# Side-chain preferences of a minibinder for a Delftia SMI1/KNR4 family protein

The starting design was a 64-residue minibinder, an N-terminal loop followed by two helices, set against an SMI1/KNR4 family protein from Delftia. All structures and binding effects described here were computed, not measured, and may be mistaken.

Target sequence: MTNIHSLMLNYQREMKNIGEMIGFPSAAKVINENKIYAIDGVTKYDLSPMLRDRFIFCDRWDDFYLSQNMLSLDEINSFPYNAKLVEWISLRKENWDHVPPESVGDSFCSIFSFNPYEPEEIYIDWSDSRKEPTIWHCAQSDYYKYDNLEEFFMEISKI

Starting design: MSSSHSGGSSDSLRRRIIAYLEAKLAEAQERLAELIRSGGSSEDIKAIESIIDALEEKIAELEQ

In silico complex, binder last:
Amino acid sequence: MTNIHSLMLNYQREMKNIGEMIGFPSAAKVINENKIYAIDGVTKYDLSPMLRDRFIFCDRWDDFYLSQNMLSLDEINSFPYNAKLVEWISLRKENWDHVPPESVGDSFCSIFSFNPYEPEEIYIDWSDSRKEPTIWHCAQSDYYKYDNLEEFFMEISKI
Amino acid sequence: MSSSHSGGSSDSLRRRIIAYLEAKLAEAQERLAELIRSGGSSEDIKAIESIIDALEEKIAELEQ
Repeated sequence: MTNIHSLMLNYQREMKNIGEMIGFPSAAKVINENKIYAIDGVTKYDLSPMLRDRFIFCDRWDDFYLSQNMLSLDEINSFPYNAKLVEWISLRKENWDHVPPESVGDSFCSIFSFNPYEPEEIYIDWSDSRKEPTIWHCAQSDYYKYDNLEEFFMEISKI
Repeated sequence: MSSSHSGGSSDSLRRRIIAYLEAKLAEAQERLAELIRSGGSSEDIKAIESIIDALEEKIAELEQ
């Protein structure tokens, strides 16, 4: 069992302390698919235990972190499904080659969340053979790496 | 205010968080002004004032 449910709940609680200025997680949906697509639209990965528990916690979560929308599994698996996201990915690939998706390749990279207002995305990096994929927060030219999804939620809860 | 990777710059992330909270503070301040102009209830006004106070406190903490 992962700690994702308790970590996401704790993050929500910490954000409530600043008065409900962020969005709320939507009700979870039954997960009929155990696969998550890479941004190439054809490569699939098994949901890791942490990612499975994230989708059990909620379906999607708009404005969960720095104006980013945490995407549902259906949205991720329907790529390309959002013109703004496609635009941000193209811009990132053209301008920065040391971070995902360019640094790892489209077949190793899934989207986790994106900011609808500016080029800021969080990627799931499958290129490591580890049990849990790496998490990358890419905000314009800045980037932040987290060893896994639990580390990501632990760190952003320190706001 | 840190990332999980070693040697990462926490300063740029901290500044992004402050900018985000400042935008939320501006939204809350605008909502308060509208409540006052429209004669909103004292309960609604106190609620938004509490949000403004929490945002101001967090921003000040991060700016240290």

The binder's His5, Ser12, Leu13 and Arg16 met the target's strands around Tyr144 and Asp142. Further along the first helix, Tyr20 and Lys24 engaged target Asp63, and Glu27 lay against target Met21. The second helix placed Ile51, Leu55 and Lys58 against target Met21, Ile18 and the C-terminal Ile159, respectively. Each trial mutated the best binder so far, called the parent.

## The target's strands and the Glu20–Met21 edge

Trial 1 made Ser12Ala, at a serine that hydrogen-bonded to target Tyr144. The mutation was predicted to be harmful. Alanine only grazed target Asp142 and Tyr144, and although Arg16 gained a salt bridge to target Glu118, this apparently did not compensate for the missing hydroxyl.

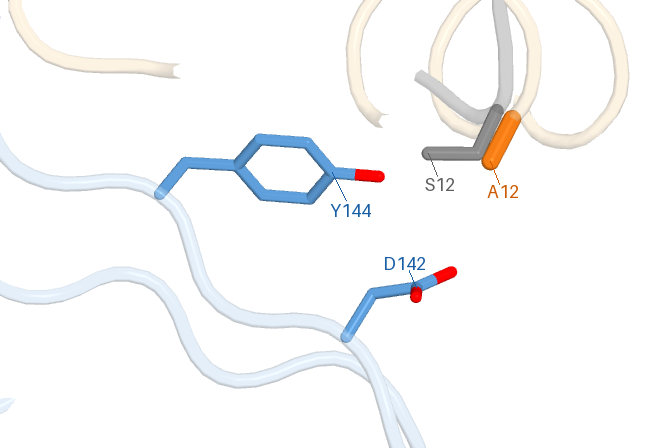
Ser12Ala beside target Asp142 and Tyr144, with the old side chain gray, the new one orange and target residues blue. The close-ups each come from a single predicted structure, whose polar contacts are dashed; the text counts only contacts that most of the models share.

In trial 2, Ala47Arg replaced a second-helix residue that had no stable contact with the target. The variant ranked higher and became the parent. Arg47 lay against target Glu20 and formed a salt bridge with it, while Ile51 gained contact with target Ile18. The long, positive side chain probably helped by reaching a carboxylate that alanine could not.

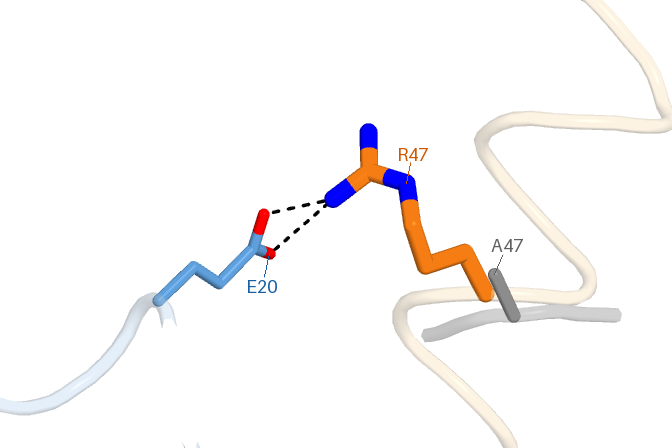
Ala47Arg with target Glu20.

Trial 3 tested Arg16Tyr. The arginine had formed a salt bridge with target Asp142 and rested on target Ala139, hydrogen-bonding to its backbone. This design ranked lower. Tyrosine touched target Leu66, Glu120 and Ala139 and hydrogen-bonded to that glutamate, but Ser12 lost its bond to target Tyr144. A neutral ring seemed a poor exchange for the charge pair.

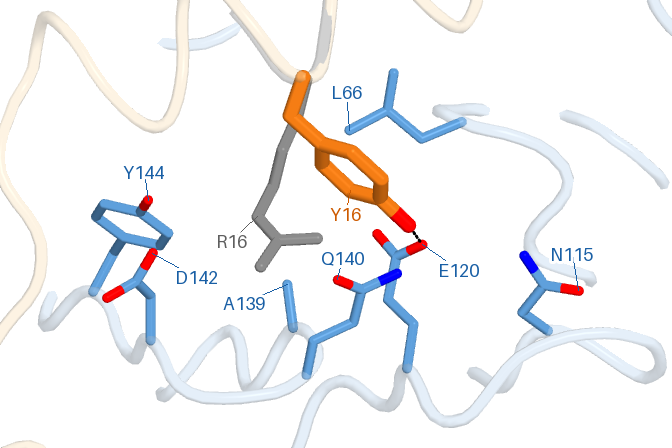
Arg16Tyr among target Leu66, Glu120, Ala139, Asp142 and Tyr144.

Trial 4 combined Glu27Met, at a residue lying on target Met21, with Glu63Arg, at one without a lasting target contact. Together they were predicted to be harmful. Met27 kept the same partner and Arg63 found none, while Ala28 and Ile51 lost target Met21 and Ile17 lost target Leu66. These losses may explain the result, but could not be assigned to either mutation.

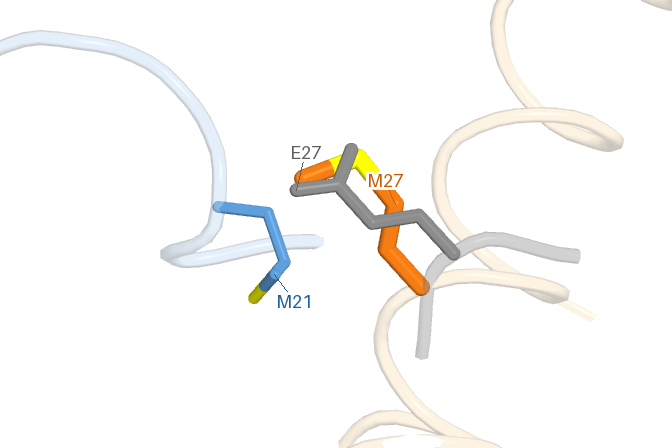
Glu27Met against target Met21.

## The central hydrophobic patch and the binder's loop

Trial 5 introduced Ile17Lys and Leu21Phe in the first helix. Ile17 had contacted target Leu66 and Ile159, whereas Leu21 scarcely reached target Ile18. The pair was predicted to be helpful and was carried forward. Lys17 lay along target Tyr65, Phe21 covered target Met15 and Ile18, and Lys58 also reached that isoleucine. The larger ring plausibly filled the hydrophobic patch better, although its contribution was not separated from the lysine's.

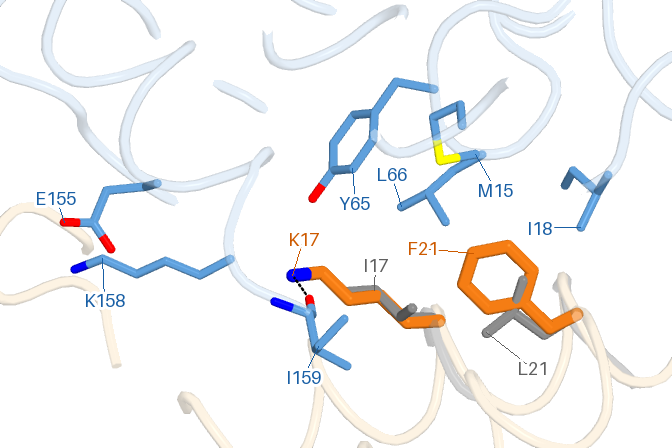
Ile17Lys and Leu21Phe with target Met15, Ile18, Tyr65, Leu66 and Ile159.

Ser4Ala, in trial 6, altered a loop residue that only brushed target Lys145. The ranking hardly moved, and the parent was retained. Alanine made similarly faint contact with target Tyr144 and Lys145, suggesting that little depended on this hydroxyl.

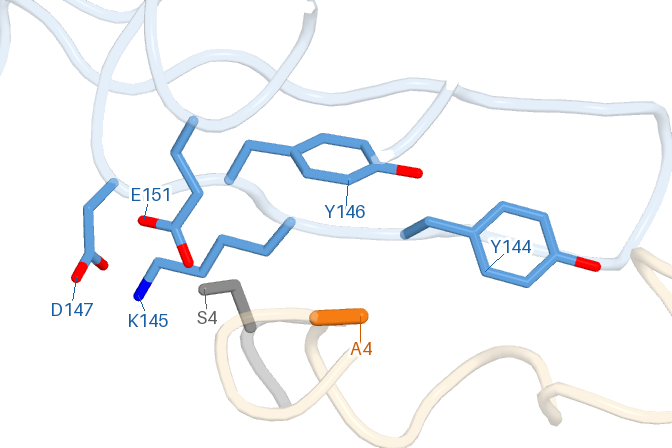
Ser4Ala near target Tyr144 and Lys145.

Trial 7 made Tyr20Trp, where tyrosine had hydrogen-bonded to target Asp63 and nestled against target Leu66 and Ser67. It was predicted to be harmless but was not adopted. Tryptophan contacted target Met15, Ile22, Phe64, Tyr65 and Leu66; Lys58 gained a hydrogen bond to target Asn17, and Phe21 lost target Ile18. Broader nonpolar contact may have balanced the lost interactions.

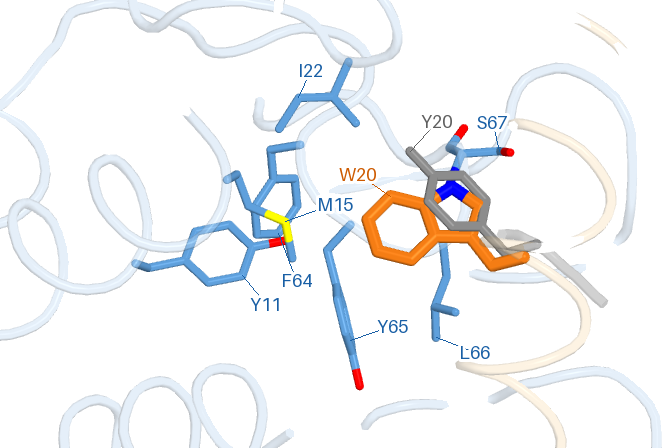
Tyr20Trp among target Met15, Ile22, Phe64, Tyr65 and Leu66.

## Around the target's C terminus

In trial 8, Glu61Ser shortened a second-helix side chain that leaned on target Ile159. The variant ranked about level with the parent, which stayed. Serine hardly reached the isoleucine, so the glutamate's contact was probably worth little.

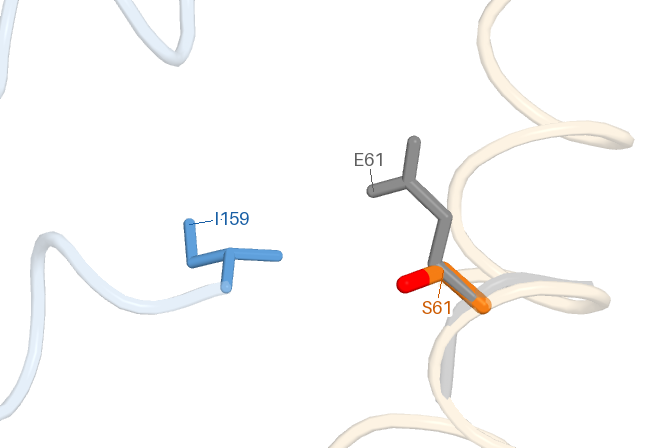
Glu61Ser beside target Ile159.

Trial 9 paired Leu13Thr with Leu62Ile. Leu13 had met target Tyr144 through both packing and a backbone hydrogen bond, and Leu62 had touched target Ile159. The design ranked lower. Thr13 hydrogen-bonded to the tyrosine without packing against it, and Ile62 kept its partner. Hydrogen bonds from Gly8, Arg16 and Lys58 to the target backbone at Tyr143, Ala139 and Glu14 disappeared. Both new residues were β-branched, which may have suited the helices less well than leucine.

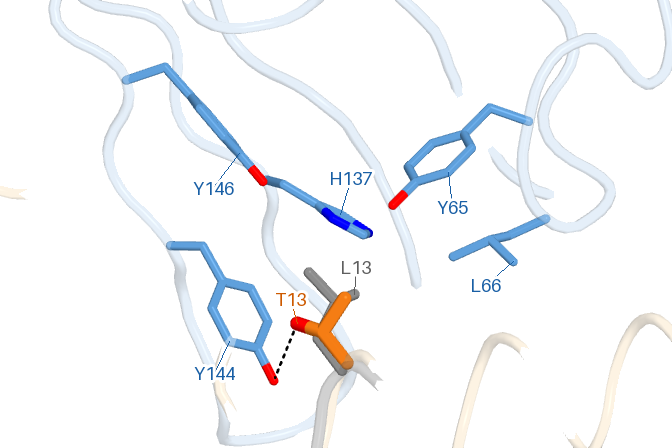
Leu13Thr with target Tyr65, His137, Tyr144 and Tyr146.

Trial 10 combined Leu55Tyr and Glu61Ile, at residues that had rested on target Ile18 and Ile159, respectively. The combination was predicted to be very harmful. The binder shifted, leaving Tyr55 on target Met21 and Ile61 without a stable partner. Arg16 exchanged target Ala139 and Asp142 for target Leu66 and Glu120. Since position 61 had tolerated serine, the bulky tyrosine was a plausible cause, though it was not tested alone.

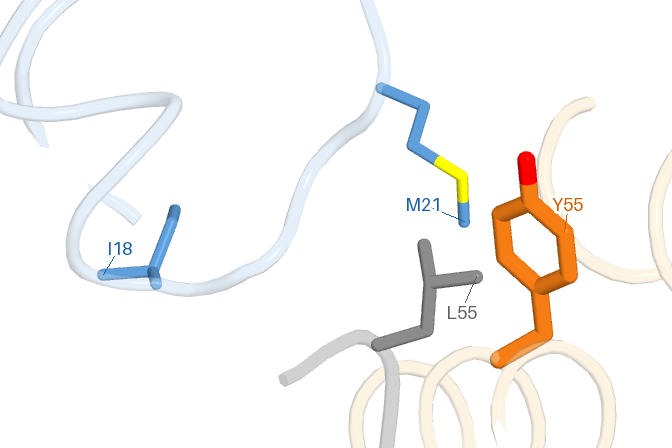
Leu55Tyr with target Ile18 and Met21.

Leu13Lys and Glu61Asn followed in trial 11, replacing the leucine on target Tyr144 and the glutamate on target Ile159. This variant ranked far lower than the parent. Asn61 lost contact, while Lys13 still touched the tyrosine and added a hydrogen bond to target Tyr146 and a salt bridge to target Glu155. The contacts did not explain so large a drop; the cost of partly burying a charge was one possibility.

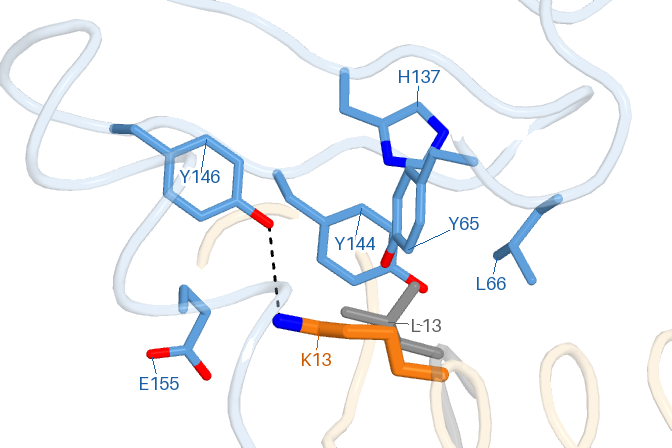
Leu13Lys among target Tyr144, Tyr146 and Glu155.

Trial 12 made Tyr20Leu and Leu62Ala. The tyrosine had engaged target Asp63, Leu66 and Ser67, and the leucine target Ile159. The pair was predicted to be severely harmful, and the binder could no longer be placed reliably. Given the tolerance of tryptophan, position 20 may have needed a large aromatic ring, but the truncation at position 62 could also have contributed.

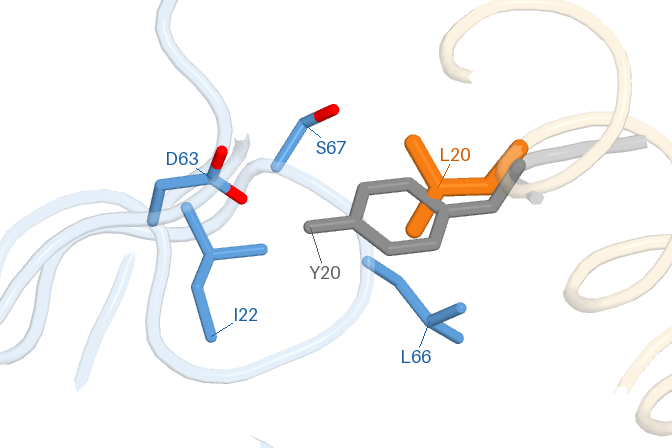
Tyr20Leu, overlaid on the parent's pose, with target Ile22, Asp63, Leu66 and Ser67.

In trial 13, Ser9Pro changed a loop residue in glancing contact with target Tyr144, and Leu62Phe changed the leucine on target Ile159. The result ranked lower. Pro9 had no stable partner, Phe62 stayed on the isoleucine, and Arg47 gained packing against target Glu20. Gly8 lost its backbone hydrogen bond to target Tyr143, perhaps because the adjacent proline restricted the loop, although the phenylalanine could not be excluded as a cause of the decline.

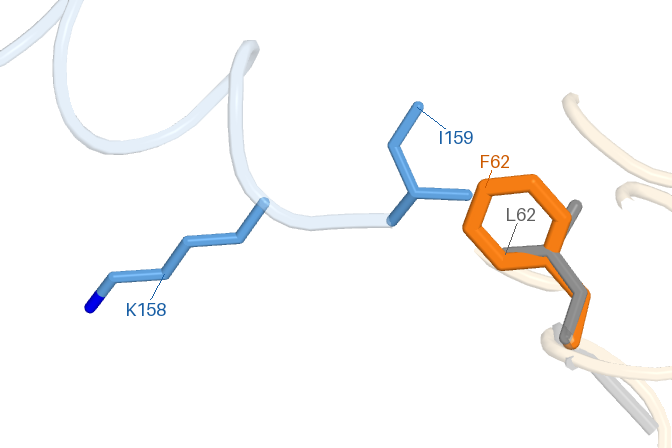
Leu62Phe beside target Lys158 and Ile159.

## The helical face and its rim

Trial 14 combined the reversion Phe21Leu with Lys24Ile. Phe21 had covered target Met15 and Ile18; Lys24 had formed a salt bridge with target Asp63 and held target Met21 by packing and a hydrogen bond to its backbone. The pair was predicted to be harmless, and the parent remained. Leu21 moved to target Ile159, and Ile24 kept only the packing. Leu13 and Lys17 gained contacts with target Glu155, possibly offsetting the losses, which included contacts made by Ala54, Lys58 and Leu62.

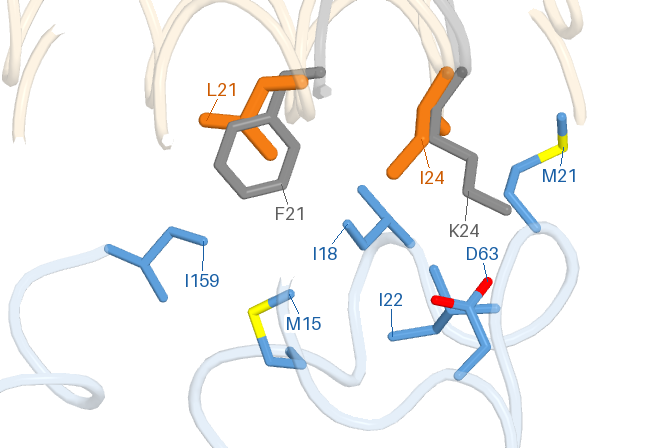
Lys24Ile and Phe21Leu with target Met15, Ile18, Met21, Asp63 and Ile159.

Trial 15 introduced Ile48Met and Glu61Arg in the second helix, where Ile48 had just grazed target Glu20 and Glu61 had lain on target Ile159. Ranking higher, this design became the new parent. Met48 settled against the glutamate, and Arg61 hydrogen-bonded to the isoleucine's backbone. Leu13 and Lys17 engaged target Glu155, the lysine through a salt bridge and a hydrogen bond, while Leu62 left target Ile159. Methionine's reach and a positive charge near the target's C terminus could each have helped.

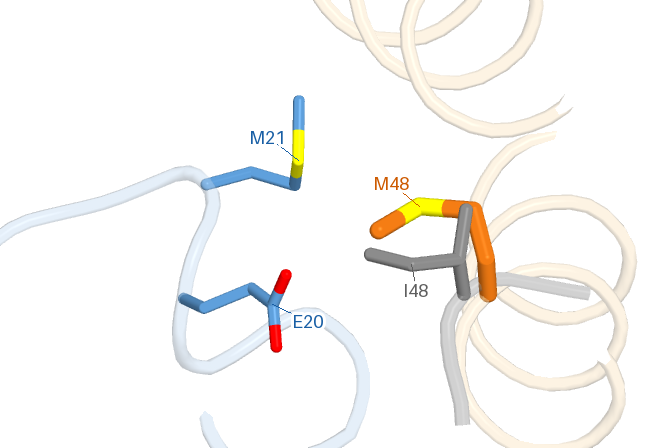
Ile48Met beside target Glu20 and Met21.

## The strand edge and the Ile18 patch

Trial 16 made Ser4Ile and Ser6Gly in the loop. Ser4 had no persistent contact in this parent, and Ser6 only skimmed target Tyr143, Tyr144 and Lys145. The ranking was essentially unchanged, and neither mutation was kept. Ile4 brushed target Lys145, Gly6 brushed target Ser141 through Tyr143, and Arg61 gained packing on target Ile159. Both loop positions appeared to remain peripheral.

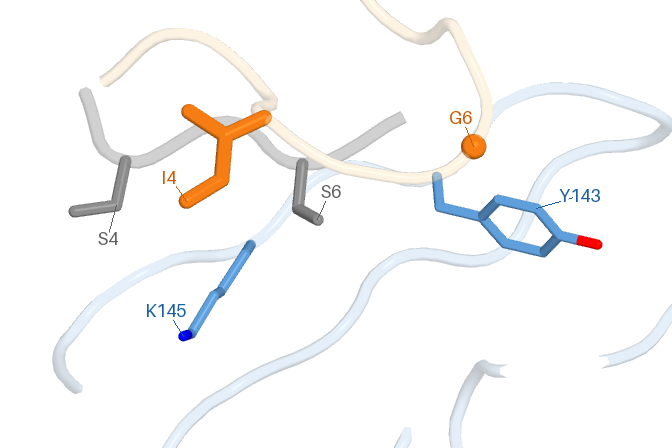
Ser6Gly and Ser4Ile near target Tyr143 and Lys145, with the parent overlaid on the new pose.

In trial 17, Gly8Ser accompanied Arg16Tyr. Gly8 had hydrogen-bonded backbone to backbone with target Tyr143, and Arg16 had engaged target Ala139, Asp142 and Tyr144. The variant ranked far lower, with no dependable placement on the target. Arg16Tyr alone had been unfavorable in an earlier parent, and losing glycine's backbone freedom may have compounded its effect.

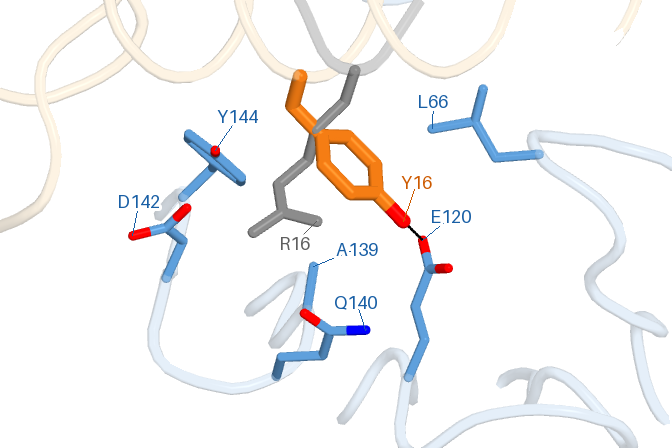
Arg16Tyr with target Ala139, Asp142 and Tyr144.

Trial 18 tested Phe21His, at a ring that now contacted target Met15, Ile18 and Ile159. This single mutation was predicted to be very harmful and left the binding pose uncertain. Because leucine had been tolerated here, the likely problem was histidine's polarity amid nonpolar side chains.

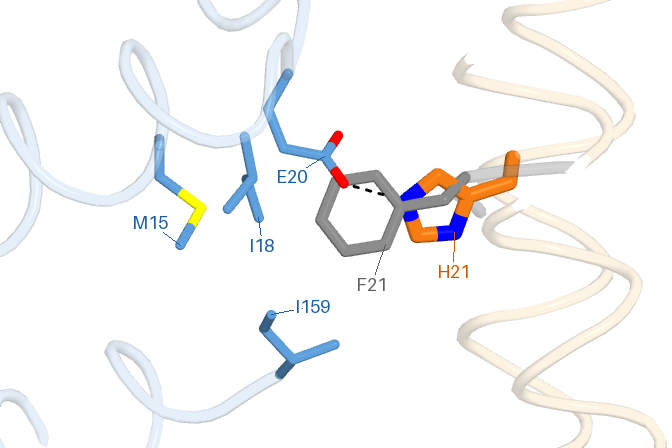
Phe21His among target Met15, Ile18 and Ile159.

Trial 19 paired Ser6Arg, at the serine skimming target Tyr143 through Lys145, with Leu55Gln, at the leucine on target Ile18. The design ranked far lower, and no trustworthy pose emerged. A polar amide on the hydrophobic patch was a plausible cause, although the loop arginine may have shared responsibility.

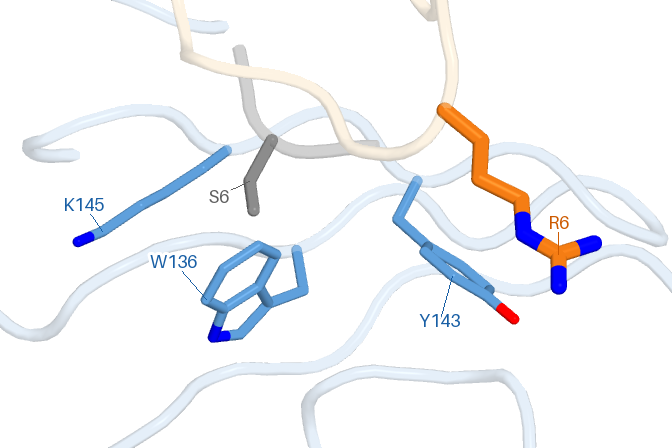
Ser6Arg, overlaid on the parent's pose, near target Trp136, Tyr143 and Lys145.

## The interface as a whole

The best design was that of trial 15, which carried Ile17Lys, Leu21Phe, Ala47Arg, Ile48Met and Glu61Arg. It ranked far higher than the starting design, and its interface was predicted with confidence.

Final design: MSSSHSGGSSDSLRRRKIAYFEAKLAEAQERLAELIRSGGSSEDIKRMESIIDALEEKIARLEQ

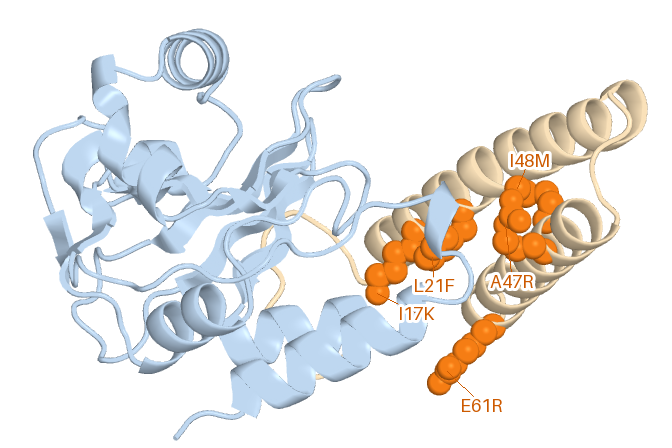
The final complex, with the target pale blue, the binder pale orange and side chains that differ from the start as orange spheres.

The predictions favored a nonpolar center, with Phe21, Ile51 and Leu55 over the patch around target Ile18, and a large aromatic residue, tyrosine or tryptophan, at binder position 20. Along the target's strands they favored Gly8 for backbone pairing, the Ser12 hydroxyl and nonpolar Leu13 at target Tyr144, and Arg16 opposite target Asp142. At the rim they favored long, positive side chains: Arg47 at target Glu20, with Met48 alongside, Lys17 at target Glu155, and Arg61 at the target's C terminus. Single mutations supported the preferences at positions 12, 16, 21 and 47; the rest relied largely on paired mutations or contacts.

Binder position 4 was permissive. The predictions argued against removing the Ser12 hydroxyl, exchanging Arg16 for tyrosine, or making position 21 polar. Less directly, they disfavored proline beside Gly8, polar replacements for Leu13, a smaller aliphatic residue at position 20, and bulky or polar replacements for Leu55.